# Designing a helical minibinder for an iron-binding protein

A tryptophan at the end of a glycine-rich loop marks the site on this target, an iron-binding protein from Rhodobacterales. All structures and binding outcomes described here come from computation, and none has been measured.

Target sequence: MRPVETDALTITFDARTCIHARRCVLGLPGVFRPGAKGGWIQPGDTDPEALVRVIEACPSGALSYTRKQGGEEPTPEVNTARLWENGPVELRGEIVIGEESYTRVTLCRCGKSANKPFCDNSHIEAGFTATSEPAANEEAAPLEARTGPLNLRVAPNGPVIISGNLELIAGSGRALDTTEKLYLCRCGASGNKPYCDGSHKDAGFTTE

Starting binder, 73 residues: DEDDFDNMKMLAMEQATTGRITRAAARRFKELYRRVLDDFPGGPWEELERRLSPADRAAYLRAKAEVEAELDR

The two are predicted to dock like this:
Amino acid sequence: MRPVETDALTITFDARTCIHARRCVLGLPGVFRPGAKGGWIQPGDTDPEALVRVIEACPSGALSYTRKQGGEEPTPEVNTARLWENGPVELRGEIVIGEESYTRVTLCRCGKSANKPFCDNSHIEAGFTATSEPAANEEAAPLEARTGPLNLRVAPNGPVIISGNLELIAGSGRALDTTEKLYLCRCGASGNKPYCDGSHKDAGFTTE
Amino acid sequence: DEDDFDNMKMLAMEQATTGRITRAAARRFKELYRRVLDDFPGGPWEELERRLSPADRAAYLRAKAEVEAELDR
């Protein structure tokens, strides 16, 4: 899709990474209008800060923006991994995967995405189940820093390994854990979701 | 064009997610689908296989089938 231009913003949409969370169509229904003549993103004279707030709510980063005066979307003040009930992990922060940088991504944990490591909604058709409300780690120590790079290493046929200051959050927003290294299950089979427990080997999980 | 393809996908996914197909949405989907056919000589089905996840493709095909059932052409 071609970028959508306003006086203040360049808005970009990547349909492949859209997981249909509908935060855009619900947040600004006059702007985000699937099927509209001339394109489904119709910003008109909408306040640029209202556009930014709704775009930043997009969990997968399928919607993104740059400011014509000011540059890129700022990184969040806290790196977080938020669990979705029966769905992906919503990661927000200064995210690095290989040579690519992101601010917002949704990570597959069902094992069935055609766009691994990213969610593509395959968890729905797969009937994936995982609570967004696991027990909190009551032994988690506060992190001295809440920001900094999150480096993601996608292990072949294995977990996503996230290095950096990270706060794990339940779907409700409840604090679950703090860590500087997370082995995230993406095979769908862990008995200790969201954490990897090695089940990917027994499940025959492959990423090729 | 590519904008029409994405618009058609977004319309289909919105309808599939909400579980409702309105007459206005069906007419608009049909128009977008026809425009997409003209842009992809090998057919939009082959292009869909390249661009949609299995889940997105299934939802899109259900929406398309409902529109086609209403077609009288």

The binder's first helix lies across the site, from the target's M1 and R2, past its tryptophan W40 and neighboring P34, to its H20 and R22. Each step mutates the baseline, meaning the best design so far. Mutated positions always belong to the binder.

## 1. Positions 7, 14 and 58

The mutations are N to K at position 7, E to M at 14 and A to T at 58. N7 hydrogen-bonds to the target's backbone at G35 and A36, E14 pairs with target R22, and A58 grazes target E125.

Predicted binding is much weaker, with no reliable placement of the binder. Losing both polar anchors may be responsible, but the mutations cannot be separated.

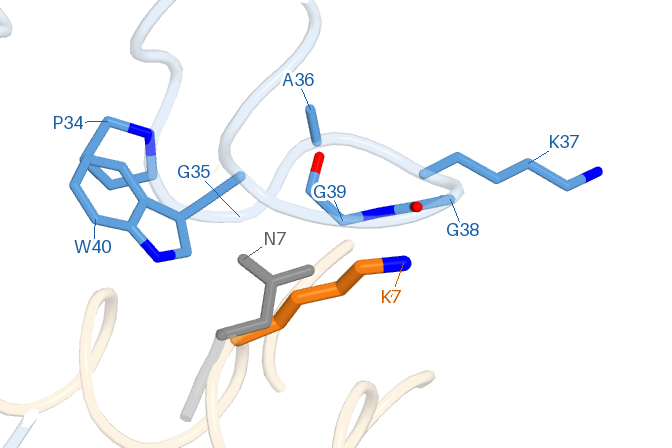
N to K at position 7 near target G35, A36 and W40, with the old side chain gray, the new one orange and the target blue. In every panel, a dashed line is a polar contact in that particular model; the text counts only contacts that most of the models share.

## 2. Positions 23, 27, 30 and 39

Helix 2 takes R to Y at position 23, R to F at 27, K to I at 30 and D to E at 39. None of the old residues steadily touches the target.

Computed binding goes up, and all four mutations enter the baseline. The pose shifts: Y23 meets target I124, and F27 lies against target N121, I124 and E125, while I30 and E39 stay clear. Covering the nonpolar I124 with rings plausibly helps, though no mutation is isolated.

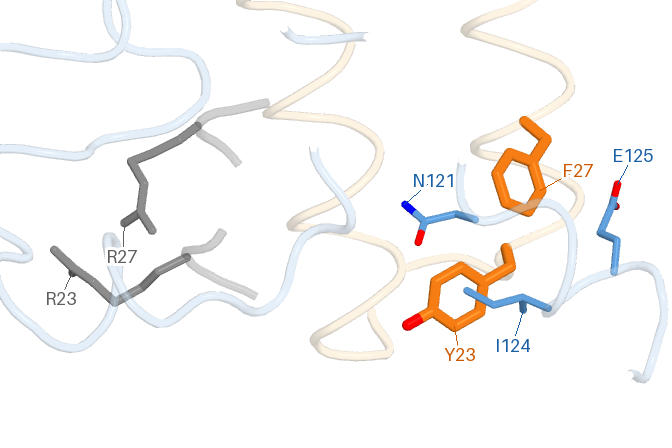
R to Y at position 23 and R to F at 27, with target N121, I124 and E125.

## 3. Position 10

The mutation is M to E at position 10, where methionine nestles among the target's F13, C18, H20, P34 and W40.

It is computed to be strongly unfavorable, leaving the pose uncertain. Burying a carboxylate in this largely nonpolar pocket probably strips it of water without compensation.

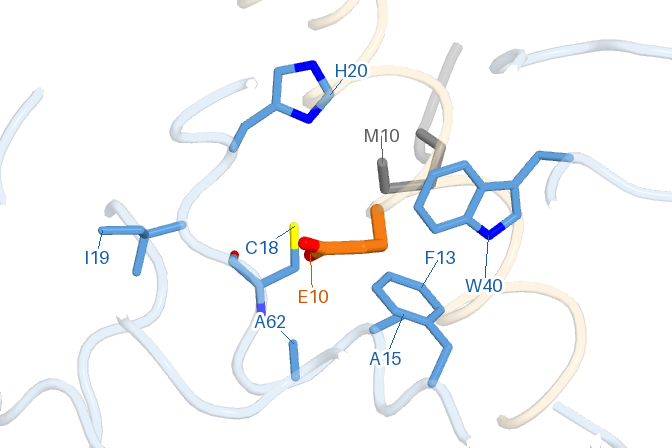
M to E at position 10, with target F13, C18, H20 and W40.

## 4. Position 13

This step makes M to N at position 13, which rests against target H20.

Computed binding drops sharply, and no dependable pose emerges. Methionine's flexible, nonpolar chain likely covers the histidine ring in a way that short, polar asparagine cannot.

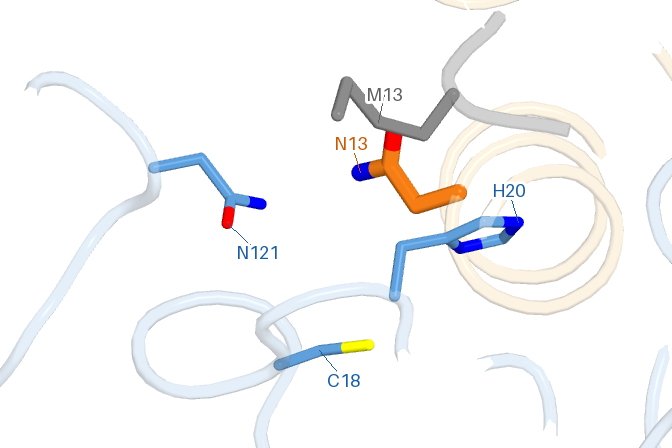
M to N at position 13, with target C18, H20 and N121.

## 5. Positions 3, 8, 13 and 27

Here D to T at position 3 joins M to Y at 8, M to Y at 13 and F to Y at 27. On the target, D3 forms a salt bridge with R2, M8 brushes G35, M13 covers H20, and F27 contacts the I124 patch.

Predicted binding is far weaker, with no settled pose. The missing salt bridge and the replacement of M13 are both suspects.

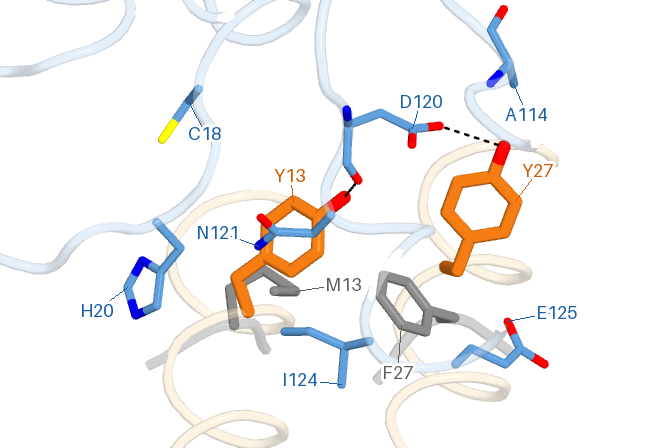
M to Y at position 13 and F to Y at 27, with target H20, N121, I124 and E125.

## 6. Positions 8, 13 and 18

The mutations are M to F at position 8, M to K at 13 and T to I at 18. M13 leans on target H20, while M8 and T18 only skim target G35 and R22.

The set is computed to be very unfavorable, and the binder cannot be placed reliably. Given step 4, losing M13 may be enough to explain this.

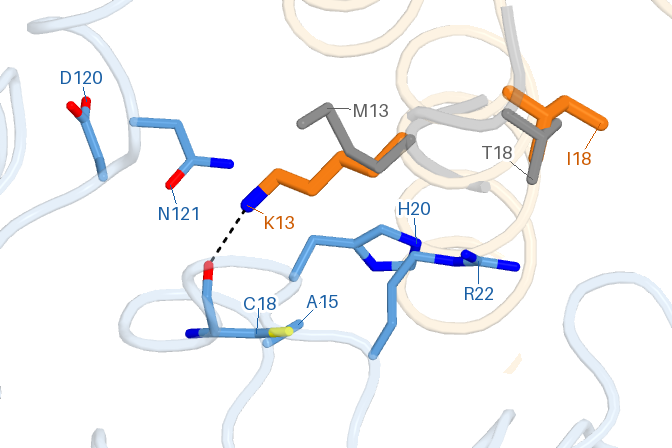
M to K at position 13 and T to I at 18, with target H20 and R22.

## 7. Positions 10, 13 and 14

This step combines M to Q at position 10, M to F at 13 and E to F at 14. The methionines contact the target's W40 pocket and H20, and E14 bonds to its H20 and R22.

Computed binding falls steeply, without a trustworthy pose. Both methionines have already proved sensitive, so this says little about a ring at 14.

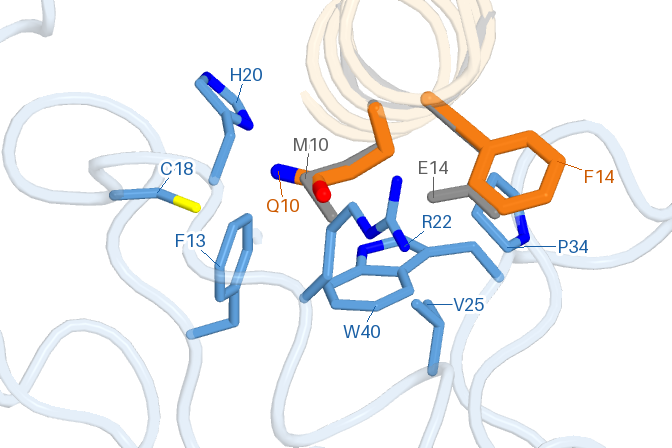
M to Q at position 10 and E to F at 14, with target F13, H20, R22 and W40.

## 8. Position 14

The lone mutation is E to D at position 14. The glutamate hydrogen-bonds to target H20, pairs with R22 and touches P34.

Predicted binding is about the same, and the baseline keeps E14. Aspartate retains the target's R22 and P34 but loses the bonds to H20, which therefore appear dispensable.

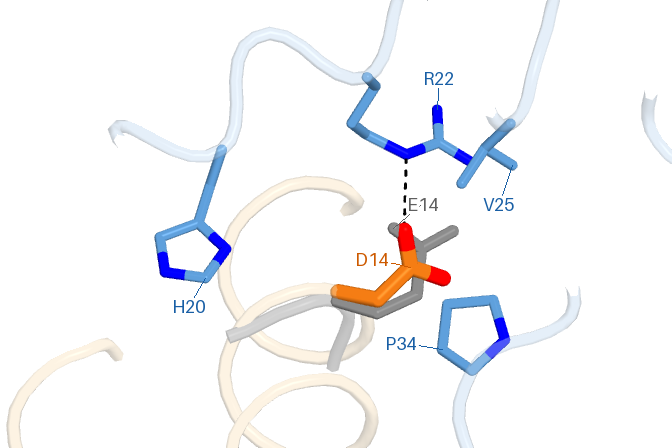
E to D at position 14, with target H20, R22 and P34.

## 9. Positions 14, 17 and 68

The step makes E to Y at position 14, T to E at 17 and E to Q at 68. E14 and T17 both contact target H20 and R22, whereas E68 has no steady partner.

Computed binding goes down a long way, and the pose is unresolved. Glutamate at 17 might seem suited to the target's arginine, and the contacts do not explain the loss.

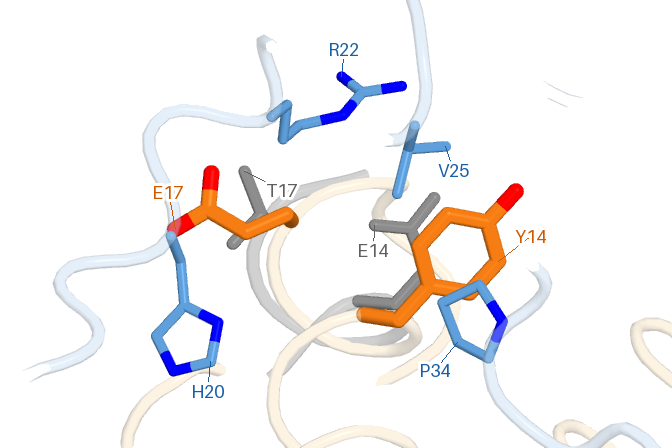
E to Y at position 14 and T to E at 17, with target H20, R22, V25 and P34.

## 10. Positions 10, 11 and 14

M to Q at position 10 comes with L to M at 11 and E to D at 14. M10 fills the target's W40 pocket, L11 covers its P34 and G35, and E14 pairs with its R22.

Predicted binding weakens greatly, with no credible pose. Since D14 alone is neutral, polar glutamine in the pocket is the likeliest cause, although M11 may contribute.

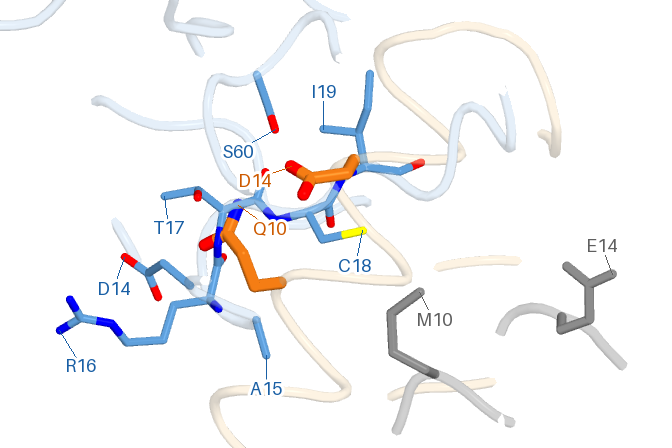
M to Q at position 10 and E to D at 14, with target A15, R16, C18 and I19.

## 11. Position 33

The mutation is Y to F at position 33, a helix 2 residue with no steady target contact.

It is computed to be favorable and joins the baseline. F33 also stays off the target, so contacts offer no explanation. Removing the hydroxyl may improve the binder's own packing.

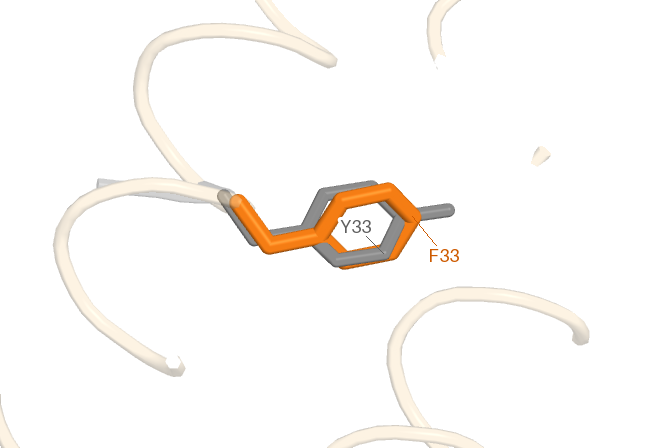
Y to F at position 33, with no target residue near enough to draw.

## 12. Positions 7, 17, 23 and 27

The mutations are N to D at position 7, T to A at 17, Y to P at 23 and F to R at 27. On the target, N7 bonds to the G35 and A36 backbone, T17 touches H20 and R22, and both rings cover I124.

Computed binding declines severely, and placement is uncertain. Aspartate lacks asparagine's hydrogen-bond donor, proline can disrupt a helix, and both rings are gone; any of these could matter.

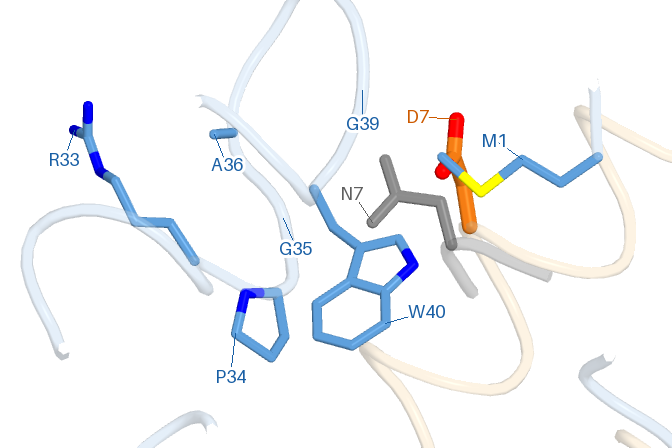
N to D at position 7, with target G35, A36 and W40.

## 13. Positions 7, 11 and 24

This step makes N to P at position 7, L to I at 11 and A to G at 24. N7 and L11 hold the target's loop around G35, and A24 grazes target E125.

The combination is computed to be highly unfavorable, yielding no firm pose. Proline cannot supply the amide's hydrogen bonds, and all three replacements tend to weaken helices.

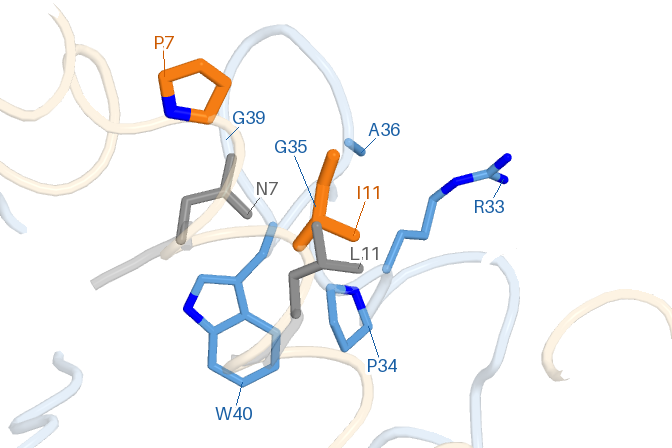
N to P at position 7 and L to I at 11, with target P34, G35 and A36.

## 14. Positions 9, 14, 17 and 23

K to E at position 9 accompanies E to Y at 14, T to E at 17 and Y to R at 23. On the target, K9 bonds to the A15 backbone, E14 and T17 meet H20 and R22, and Y23 touches I124.

Predicted binding is much weaker, and the pose is in doubt. The Y14 and E17 pair recurs from step 9, but losing lysine's hydrogen bond or the ring at 23 could also hurt.

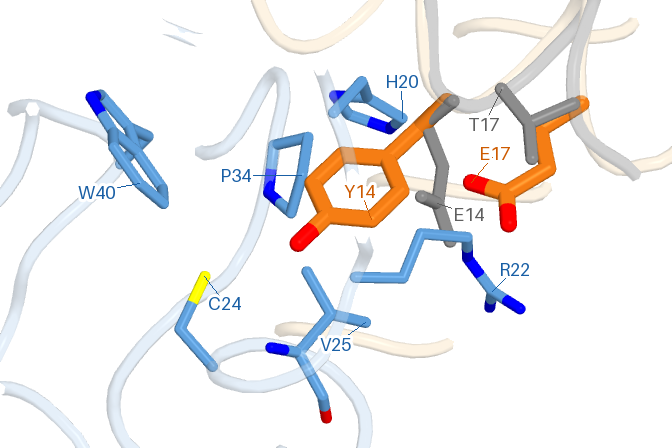
E to Y at position 14 and T to E at 17, with target H20, R22 and V25.

## 15. Positions 3, 11, 14 and 71

The mutations are D to R at position 3, L to F at 11, E to D at 14 and L to Y at 71. D3 and E14 pair with target R2 and R22, L11 covers target P34, and L71 touches target A36.

Computed binding goes down heavily, with no reliable pose. Arginine at 3 may repel the target's R2, and the larger rings may crowd its loop.

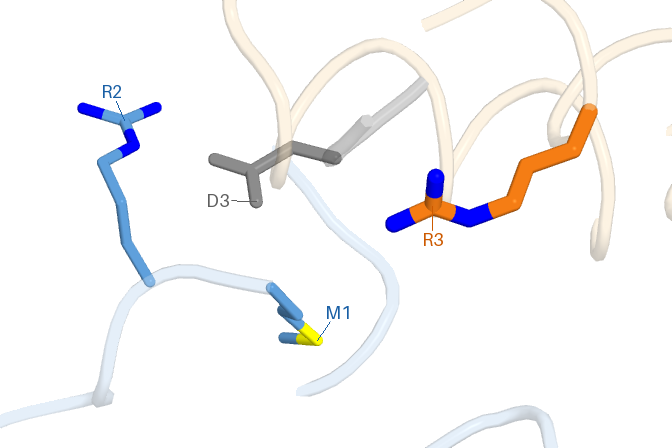
D to R at position 3, with target M1 and R2.

## 16. Positions 11, 14 and 70

Here the mutations are L to N at position 11, E to N at 14 and E to M at 70. L11 and E14 both touch target P34, E14 also pairs with target R22, and E70 brushes target R33.

Predicted binding is far weaker, and the binder finds no clear position. Two short amides probably cover the proline poorly, and the salt bridge is forfeited too.

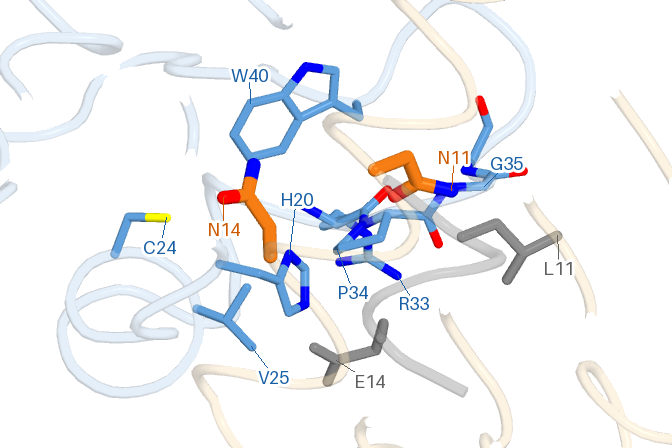
L to N at position 11 and E to N at 14, with target H20, V25, P34 and G35.

## 17. Positions 8, 14 and 68

The step combines M to F at position 8, E to Y at 14 and E to Q at 68. M8 skims target G35, E14 bonds to target H20 and R22, and E68 has no steady contact.

Computed binding goes up, and all three mutations are kept. Y14 lies against target R22, V25 and P34, F8 makes no steady contact, and Q68 grazes target R33. The binder's L71 and D72 gain a hydrogen bond and a salt bridge, respectively, to that arginine.

Aromatic packing may outweigh the lost salt bridge at 14, though Y14 is not isolated. Step 9 also contains Y14 and Q68, which points to E17 as its problem, with the caveat that positions 8 and 33 differ too.

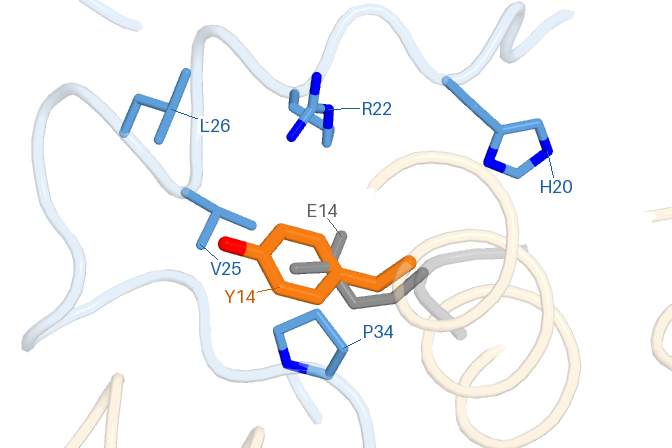
E to Y at position 14, with target R22, V25 and P34.

## What the predictions favor

The best design carries the mutations of steps 2, 11 and 17. Its predicted binding is far stronger than the starting binder's, and its interface is modelled with confidence.

Final binder: DEDDFDNFKMLAMYQATTGRITYAAAFRFIELFRRVLDEFPGGPWEELERRLSPADRAAYLRAKAEVQAELDR

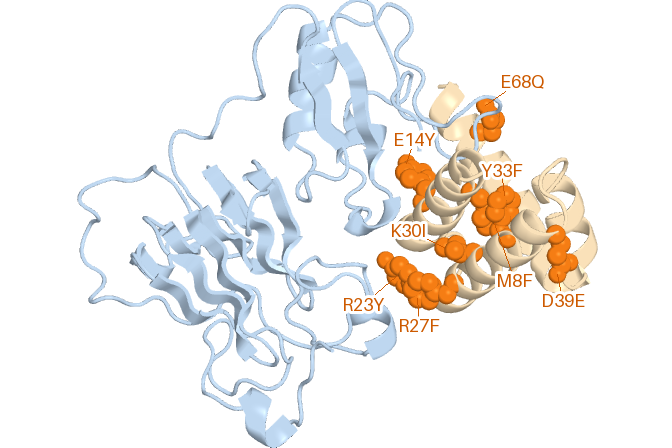
The final complex, with the target pale blue, the binder pale orange and side chains that differ from the start as orange spheres.

The predictions favor a nonpolar center on helix 1: methionine at 10 in the target's pocket of F13, C18, P34 and W40, and methionine at 13 against its H20. Single mutations support both. Grouped mutations suggest keeping leucine at 11 over target P34, asparagine at 7 for the target's loop backbone, and aspartate at 3 for target R2.

Position 14 accepts either an acid paired with target R22 or, in the best design, a tyrosine that also reaches target V25. The favored surroundings are threonine at 17, rings at 23 and 27 over target I124, an acid at 72 for target R33, and phenylalanine at 33, away from the interface.

The predictions argue most directly against polar or charged replacements at 10 and 13. More tentatively, they disfavor glutamate at 17, a positive charge at 3 and prolines within the contacting helices.